# A helical minibinder against a family 9 glycosyltransferase

A tryptophan projected from a loop just beyond the first helix of the target, a bacterial glycosyltransferase family 9 protein. The site extended from this ring across a leucine-rich helical surface to loops bearing aromatic and charged side chains.

Target sequence: MHRAEQWRALATAMGWDLPRFASESHGVRSGRRIVIHTGAGHPVRRWPIERYHALAARLRAEGWEPSLVDDTVSDLDTLVDVLSTADRFIGNDSGPGHLAALLDVPTFTIFGPQRPELFAPQHPDAAWIEGAPCEYKPCFDACRFAQPDCLLSLSVDSVWSRVQAWLARQPRT

Starting binder sequence: MSEEERRKRELREQARELKDLMDEIKDEPGEEAIEIKYQFHNALYALLRQLLRMGAKISEIDEEVLRYFISFDPGERRRRRQ

Predicted starting complex, target first:
């Protein structure tokens, strides 16, 4: 079936350009506040909450100021306010990360079932980590297994190592 | 109305049109439809980012558009029509 071709043709007829975009950053964020958003619309995208707590503890030990936020923050204005005050964002493959990028906050995304080249937030300083290879990736949240090993293979140590490297590329103060 | 303000208005209209298009296909099943939904989401990001770079405030983005952008989840569940 070629429904994707039909939708692309419609977008082209409307004058839309369907490439991936990189936005130009306009600011330097020198503070130490990190918003960690632990939520996602689908459970297969959620890195385990206990691992986020461990990551936060490591960040605090290095002088960062992490705050954990989840989907109980549903008010749009509140979410915008929280993300606007962040100097960095860490989270799952989910909407809040894309909003953080829109607000010009550097993002780090933990990817499970989706491909970062298609779905990573488009902040120029965005980074990510992917878990173990999966024959069926991208599965688009239709995981064939009892649990998403692509996401669950991501240990705190491996995420921490990548986050440290990402943070080191950006000045503090 | 300045040229910049006309351009911002045009971008807001385009963002609403793109959101409406994405909404039209939101329930389309299959991997190809999902890929297109993500490409549309990336295009919506670019439009909204350009608005903000031109000095628009986040509050000037239509709430429906911004909520759709944030709640976007094309692969959470495919619906089957019998």
């Amino acid at each position: 079936m070629h429904r994707a071709e039909q939708w692309r043709a419609l977008a082209t007829a409307m004058g839309w350009d369907l490439p991936r975009f990189a936005s130009e950053s306009h600011g330097v964020r020198s503070g130490r506040r990190i918003v960690i958003h632990t939520g996602a619309g689908h459970p297969v995208r959620r890195w385990p909450i206990e691992r986020y707590h461990a990551l936060a503890a490591r960040l605090r030990a290095e002088g960062w100021e992490p705050s954990l936020v989840d989907d109980t923050v549903s008010d749009l204005d509140t979410l915008v306010d929280v993300l606007s005050t962040a100097d960095r964002f860490i989270g799952n493959d989910s909407g809040p990360g894309h909003l953080a990028a829109l607000l010009d906050v550097p993002t780090f995304t933990i990817f499970g079932p989706q491909r970062p080249e298609l779905f990573a937030p488009q902040h120029p300083d965005a980074a990510w980590i992917e878990g173990a290879p999966c024959e069926y990736k991208p599965c688009f949240d239709a995981c064939r297994f009892a649990q998403p090993d692509c996401l669950l293979s991501l240990s705190v140590d491996s995420v921490w190592s990548r986050v440290q490297a990402w943070l080191a590329r950006q000045p503090r103060t | 109305m300045s040229e910049e303000e006309r351009r911002k208005r045009e971008l807001r209209e385009q963002a609403r049109e793109l959101k409406d298009l994405m909404d039209e296909i939101k329930d389309e099943p299959g991997e190809e439809a999902i890929e297109i939904k993500y490409q549309f989401h990336n295009a919506l990001y670019a439009l909204l980012r350009q608005l903000l770079r031109m000095g628009a405030k986040i509050s000037e983005i239509d709430e429906e558009v911004l909520r759709y952008f944030i709640s976007f989840d094309p692969g959470e569940r495919r619906r089957r029509r019998q």

All structures and binding outcomes here were computed predictions, and none was measured experimentally.

The binder's first helix lay against target Trp7 and Trp16, its second ran across the site to target Leu102, and its third covered target Leu76, His98 and Leu99. Each variant added two mutations to the template, meaning the best binder so far.

## The central helix and its neighbours

The first variant combined Phe40Lys and Asp73Glu. Phe40, in the second helix, had rested against target Trp7, Ala11 and Leu18, while Asp73, in the tail, formed a salt bridge with target Arg45. Predicted affinity fell. Glu73 kept the bridge, but Lys40 found no stable partner, and the binder shifted, losing contacts with target Arg8. A positive charge may have suited this largely nonpolar patch poorly, though the longer acid could also have contributed.

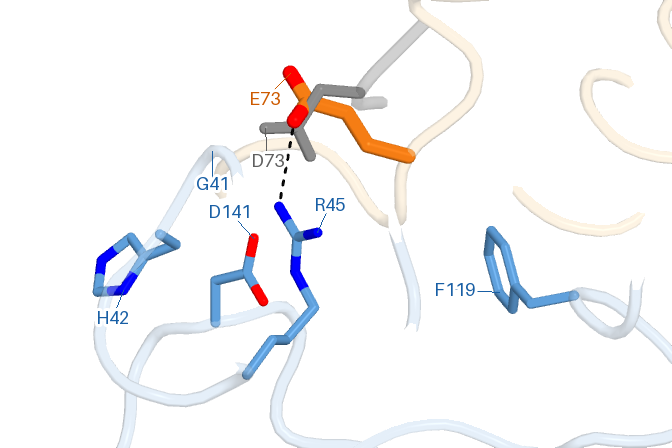
Asp73Glu near target Arg45 and Asp141, with the old side chain gray, the new one orange and target residues blue. Here and below, any dashes link polar atoms that lie close in one sampled model; a bond that most other predictions lack is treated as absent in the text.

Tyr38Lys and Leu48Asp replaced second-helix residues that had touched target Phe119 and Leu102, respectively. The pair was predicted to be severely damaging. The binder could no longer be placed with confidence, so no new contacts could be read. Burying charges against nonpolar side chains was a plausible cause.

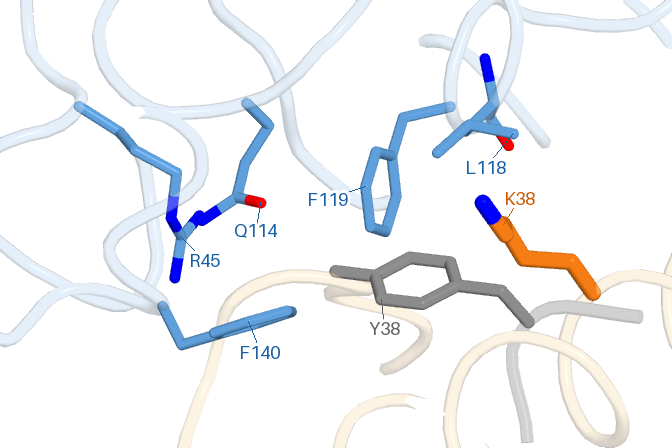
Tyr38Lys with target Gln114, Leu118 and Phe119.

Phe40Leu removed the ring beside target Trp7, while Phe69Trp enlarged a third-helix ring lying on target His98 and Leu102. This variant was expected to be a stronger binder and became the template. Trp69 reached target Leu99 as well, binder His41 gained target Phe119, and Leu40 made no lasting contact. The broader indole probably covered the surface more fully, although neither mutation was tested alone.

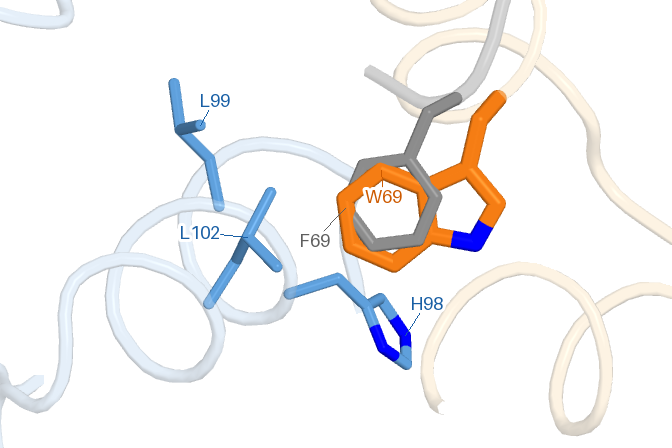
Phe69Trp with target His98, Leu99 and Leu102.

## The tryptophans and the rim

Glu28Asp shortened a loop residue that had paired with target Arg3 and leaned on target Trp7. It came with Leu52Phe, at a second-helix contact with target Leu102. Predicted affinity fell sharply. Asp28 retained the salt bridge but lost the packing, Phe52 still met target Leu102, and the bridge from binder Asp73 to target Arg45 disappeared. Either shorter reach or added bulk might have disturbed the fit.

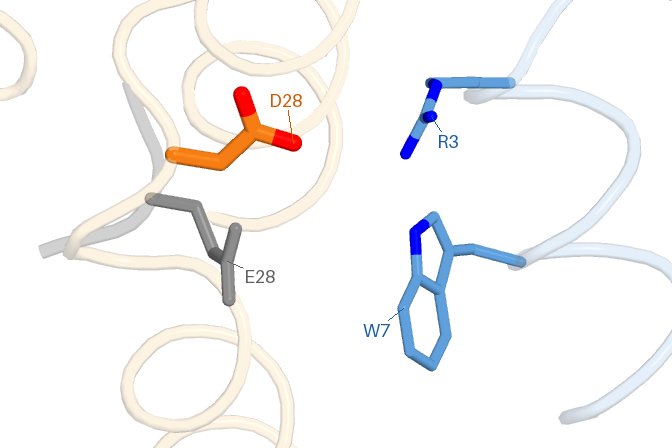
Glu28Asp beside target Arg3 and Trp7.

Gln14Trp and Gly75Tyr put rings at the margins, where first-helix Gln14 had grazed target Trp16 and the tail's Gly75 had brushed target Gln114 and Phe140. The mutations were predicted to be tolerated, without displacing the template. Trp14 met target Met14, and Tyr75 settled against target Gln114 and Phe140. Losses elsewhere, including binder Tyr38's hydrogen bond to target Gln114, may have offset these gains.

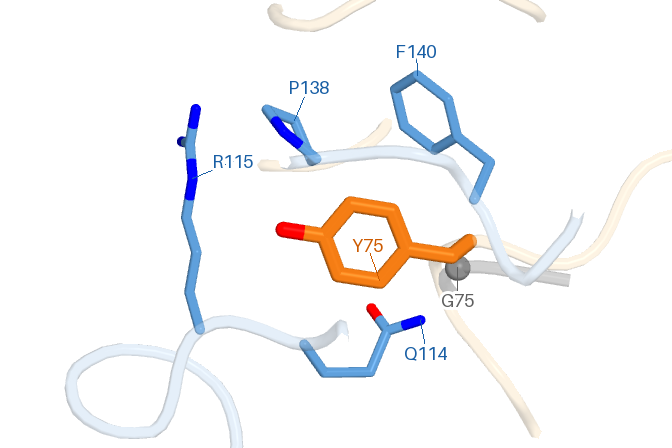
Gly75Tyr among target Gln114, Arg115, Pro138 and Phe140.

Tyr45Phe was paired with Arg80Ser. In the second helix, Tyr45 had hydrogen-bonded to the backbone of target Ala101 and lain against target Leu102 and Gln122; Arg80, in the tail, had no regular partner. Predicted affinity hardly moved. Phe45 lost the bond but kept the packing and touched target Phe21, while Ser80 stayed free. The ring apparently mattered more than its hydroxyl.

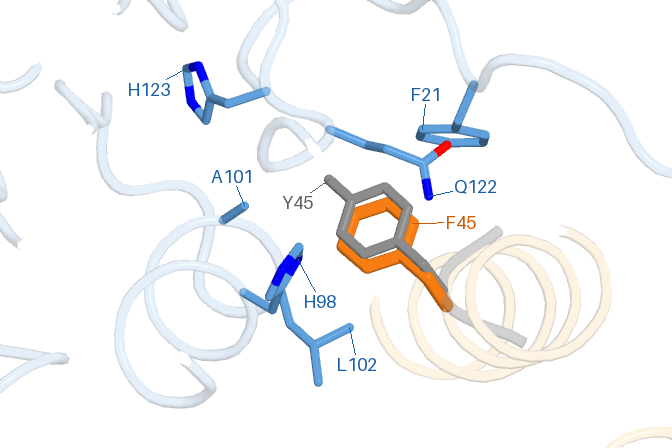
Tyr45Phe with target Phe21, Ala101, Leu102 and Gln122.

Tyr45Phe then appeared with Ile34Val, which trimmed a second-helix contact with target Phe140. This combination was expected neither to help nor to hurt. Val34 still reached that ring and Phe45 stayed in place, again suggesting a dispensable hydroxyl. Neither Phe45 variant was carried forward.

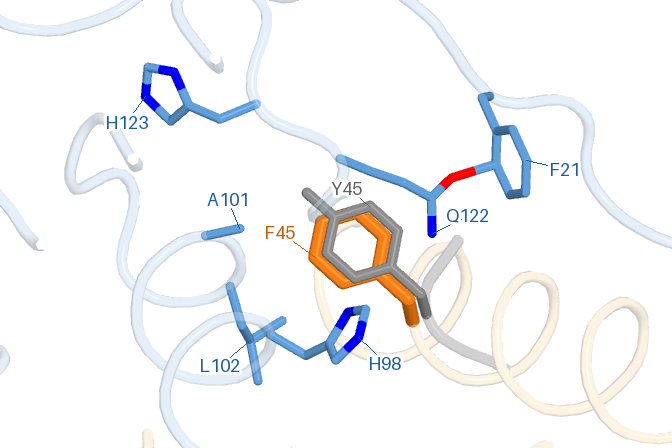
Tyr45Phe amid target His98, Ala101, Leu102 and Gln122.

Gln14Glu and Glu24Leu altered the first helix, where Gln14 had skimmed target Trp16 and Glu24 had lain on target Trp7. Predicted binding was about the same, and the template stood. Both replacements reproduced the old contacts, so these positions seemed fairly indifferent to charge.

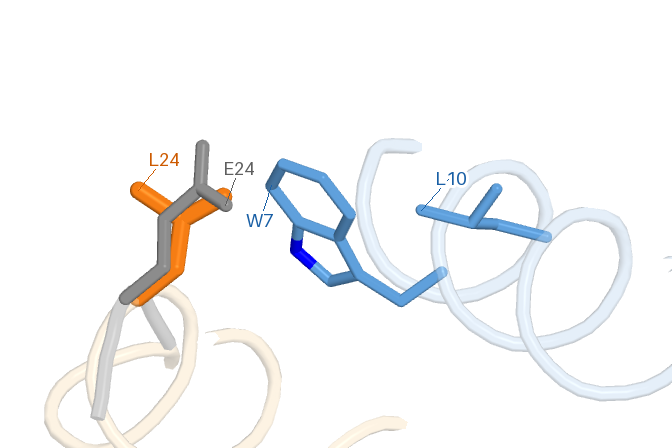
Glu24Leu near target Trp7 and Leu10.

In the same helix, Leu18His and Ile25His replaced the aliphatic partners of target Trp16 and Trp7, respectively. The variant was expected to be a much weaker binder. His18 touched target Met14 instead, His25 remained on target Trp7, and the binder moved. Polar imidazoles may have been poor substitutes for hydrocarbon at one or both sites.

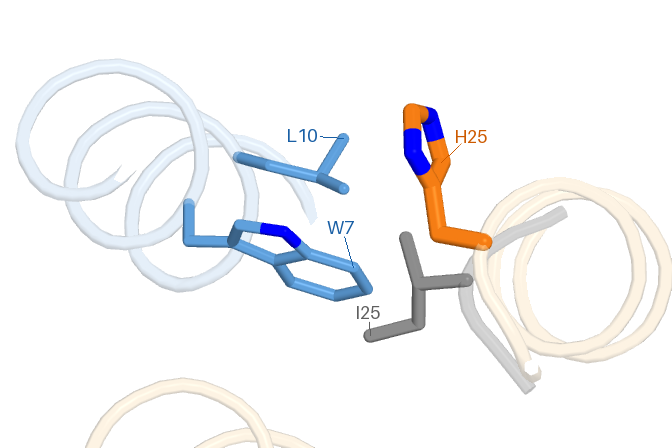
Ile25His beside target Trp7 and Leu10.

## The target's loops

Tyr38Ala accompanied Gly75Tyr. Tyr38 had hydrogen-bonded to target Gln114 and contacted target Leu118 and Phe119, whereas Gly75 only brushed target Gln114 and Phe140. Predicted affinity rose, and both mutations entered the template. Ala38 kept target Leu118, while Tyr75 lay against target Gln114, Pro138 and Phe140. Since Tyr75 had brought no net gain in the earlier variant retaining Tyr38, removing one ring perhaps let the other fit better. An independent benefit from Ala38 was also possible.

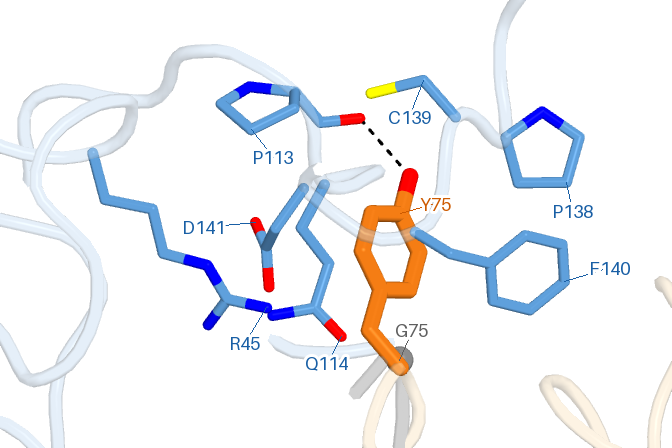
Gly75Tyr with target Gln114, Pro138, Phe140 and Asp141.

Leu18Gln changed a partner of target Trp16, and Arg79Thr changed an unengaged tail residue. The pair was predicted to be tolerated but was not retained. Neither new side chain held a contact. Binder Leu18 thus appeared dispensable in this template, so the earlier histidine penalty may have arisen at position 25, or from histidine in particular at position 18.

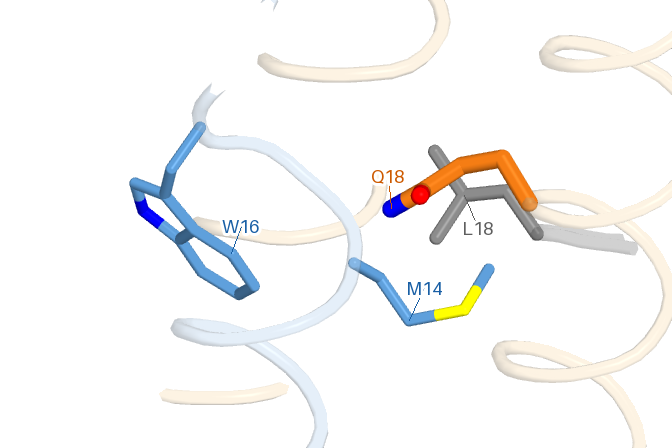
Leu18Gln near target Met14 and Trp16.

Gln39Tyr enlarged a second-helix residue that had lightly touched target Arg8 and Leu18, and Arg67Leu altered a third-helix contact with target Leu76. Predicted affinity stayed level, leaving the template unchanged. Tyr39 engaged both neighbours more closely and Leu67 preserved its contact. Lost packing on target Leu10 and Phe21 may have cancelled any gain.

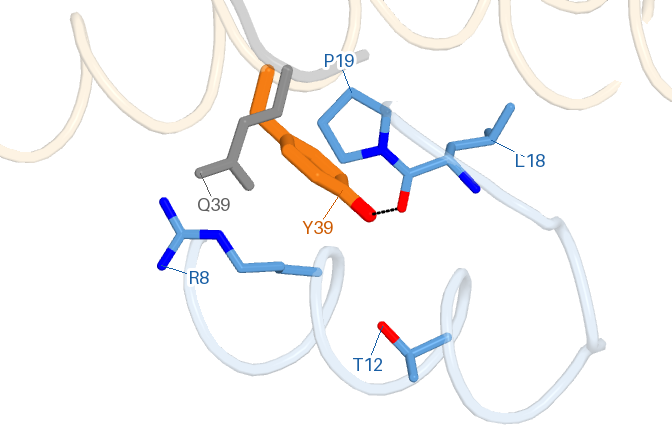
Gln39Tyr with target Arg8, Thr12, Leu18 and Pro19.

## Around the leucine-rich surface

Arg53Ala and Arg67Glu removed arginines that had, respectively, grazed target Ser23 and rested on target Leu76. The expected effect on binding was neutral, and the template was kept. Ala53 had no consistent partner, while Glu67 still touched the leucine. Position 67 probably made its contact through carbon atoms common to arginine, leucine and glutamate.

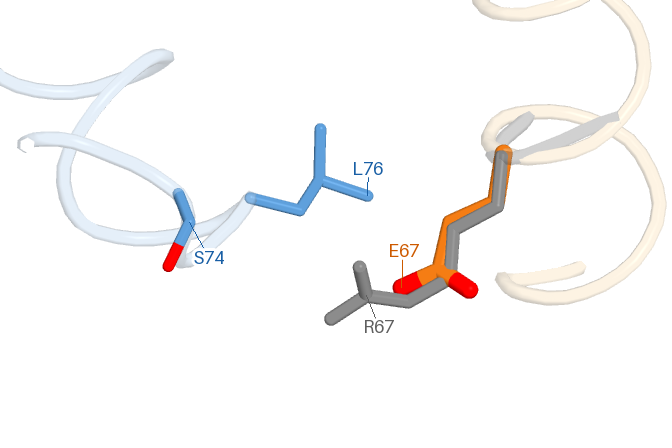
Arg67Glu beside target Ser74 and Leu76.

Leu40Ala and Arg49Met both lay in the second helix. Leu40 had scarcely reached target Ala11; Arg49 had contacted target Phe21 and Asp104 and hydrogen-bonded to the backbone of target Leu102. The mutations were predicted to be tolerated, though they were not adopted. Ala40 was unengaged, and Met49 lay against target Leu102, perhaps compensating for the lost bond with nonpolar contact.

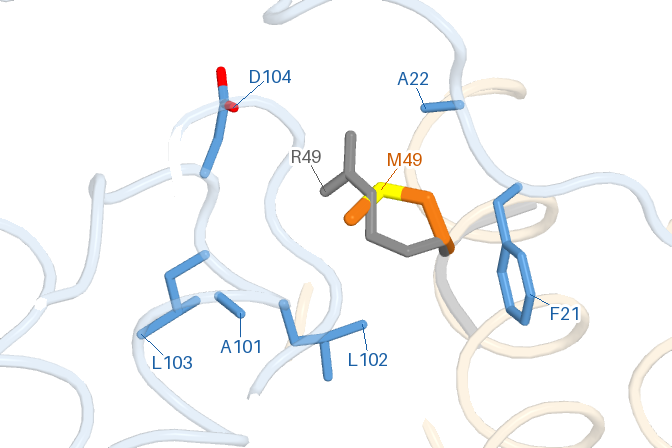
Arg49Met among target Phe21, Leu102 and Asp104.

Arg49Ala removed the same arginine, while Leu66Glu put an acid where the third helix had met target Leu76. Together they were expected to hurt binding greatly. Ala49 touched target Leu102 and Glu66 made a modelled hydrogen bond to the backbone of target Leu76, but the binder shifted and its Tyr45 lost packing on target Phe21 and Ala101. The cost of stripping water from a carboxylate, the loss of a long side chain at position 49, or both could have been responsible.

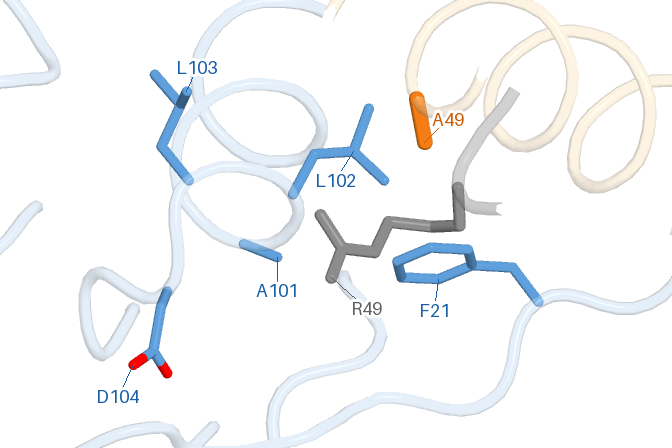
Arg49Ala with target Phe21, Ala101, Leu102 and Asp104.

Ile25Val shortened a partner of target Trp7, and Arg67Glu reversed the charge beside target Leu76. Predicted affinity was essentially unchanged, and neither mutation was kept. Both contacts survived, suggesting that a smaller branched hydrocarbon sufficed against the tryptophan.

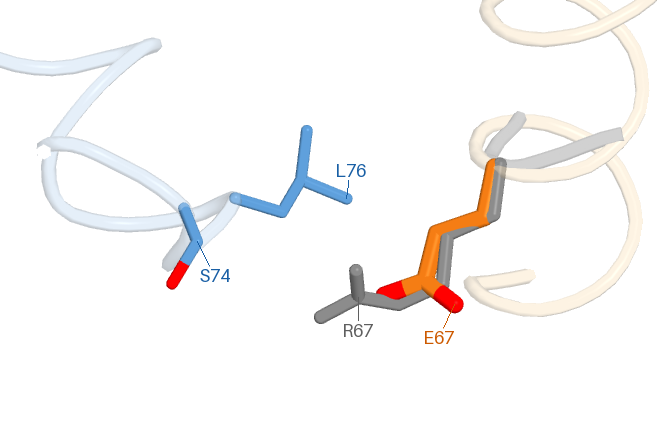
Arg67Glu near target Ser74 and Leu76.

## The interface as a whole

The best design carried Tyr38Ala, Phe40Leu, Phe69Trp and Gly75Tyr. It had a confidently modelled interface and was expected to be a far stronger binder than the starting design.

Final binder sequence: MSEEERRKRELREQARELKDLMDEIKDEPGEEAIEIKAQLHNALYALLRQLLRMGAKISEIDEEVLRYWISFDPYERRRRRQ

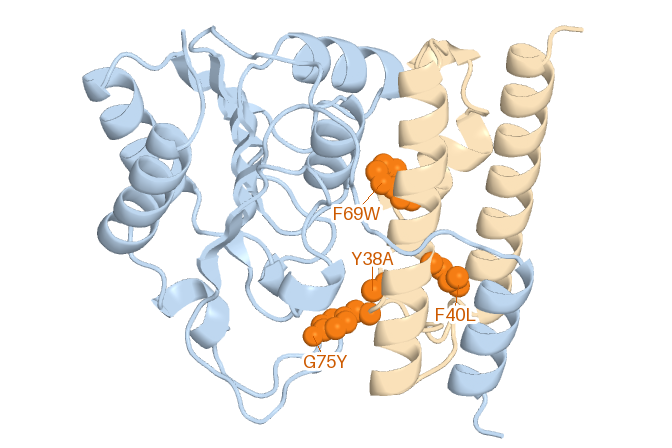
The final complex, with the target pale blue, the binder pale orange and side chains differing from the start as orange spheres.

The predictions favored broad nonpolar coverage of this target. That meant tryptophan at binder position 69 over target His98, Leu99 and Leu102, an aromatic ring at 45, and a branched hydrocarbon at 25 against target Trp7. They also favored tyrosine at 75 against target Pro138 and Phe140 when paired with alanine at 38. Binder Leu48, Leu52 and Leu66 covered target leucines, flanked by salt bridges from binder Glu28 and Asp73 to target Arg3 and Arg45. Binder positions 14 and 67 accepted varied chemistry, 40 accepted leucine or alanine, and 49 accepted arginine or methionine.

The predictions disfavored variants that put charges at binder positions 38 and 48, lysine at 40 with glutamate at 73, histidines at 18 and 25, aspartate at 28 with phenylalanine at 52, or alanine at 49 with glutamate at 66. Each warning applied to a pair, but most shared one feature to avoid: a charged or polar group replacing a hydrophobic contact within the interface.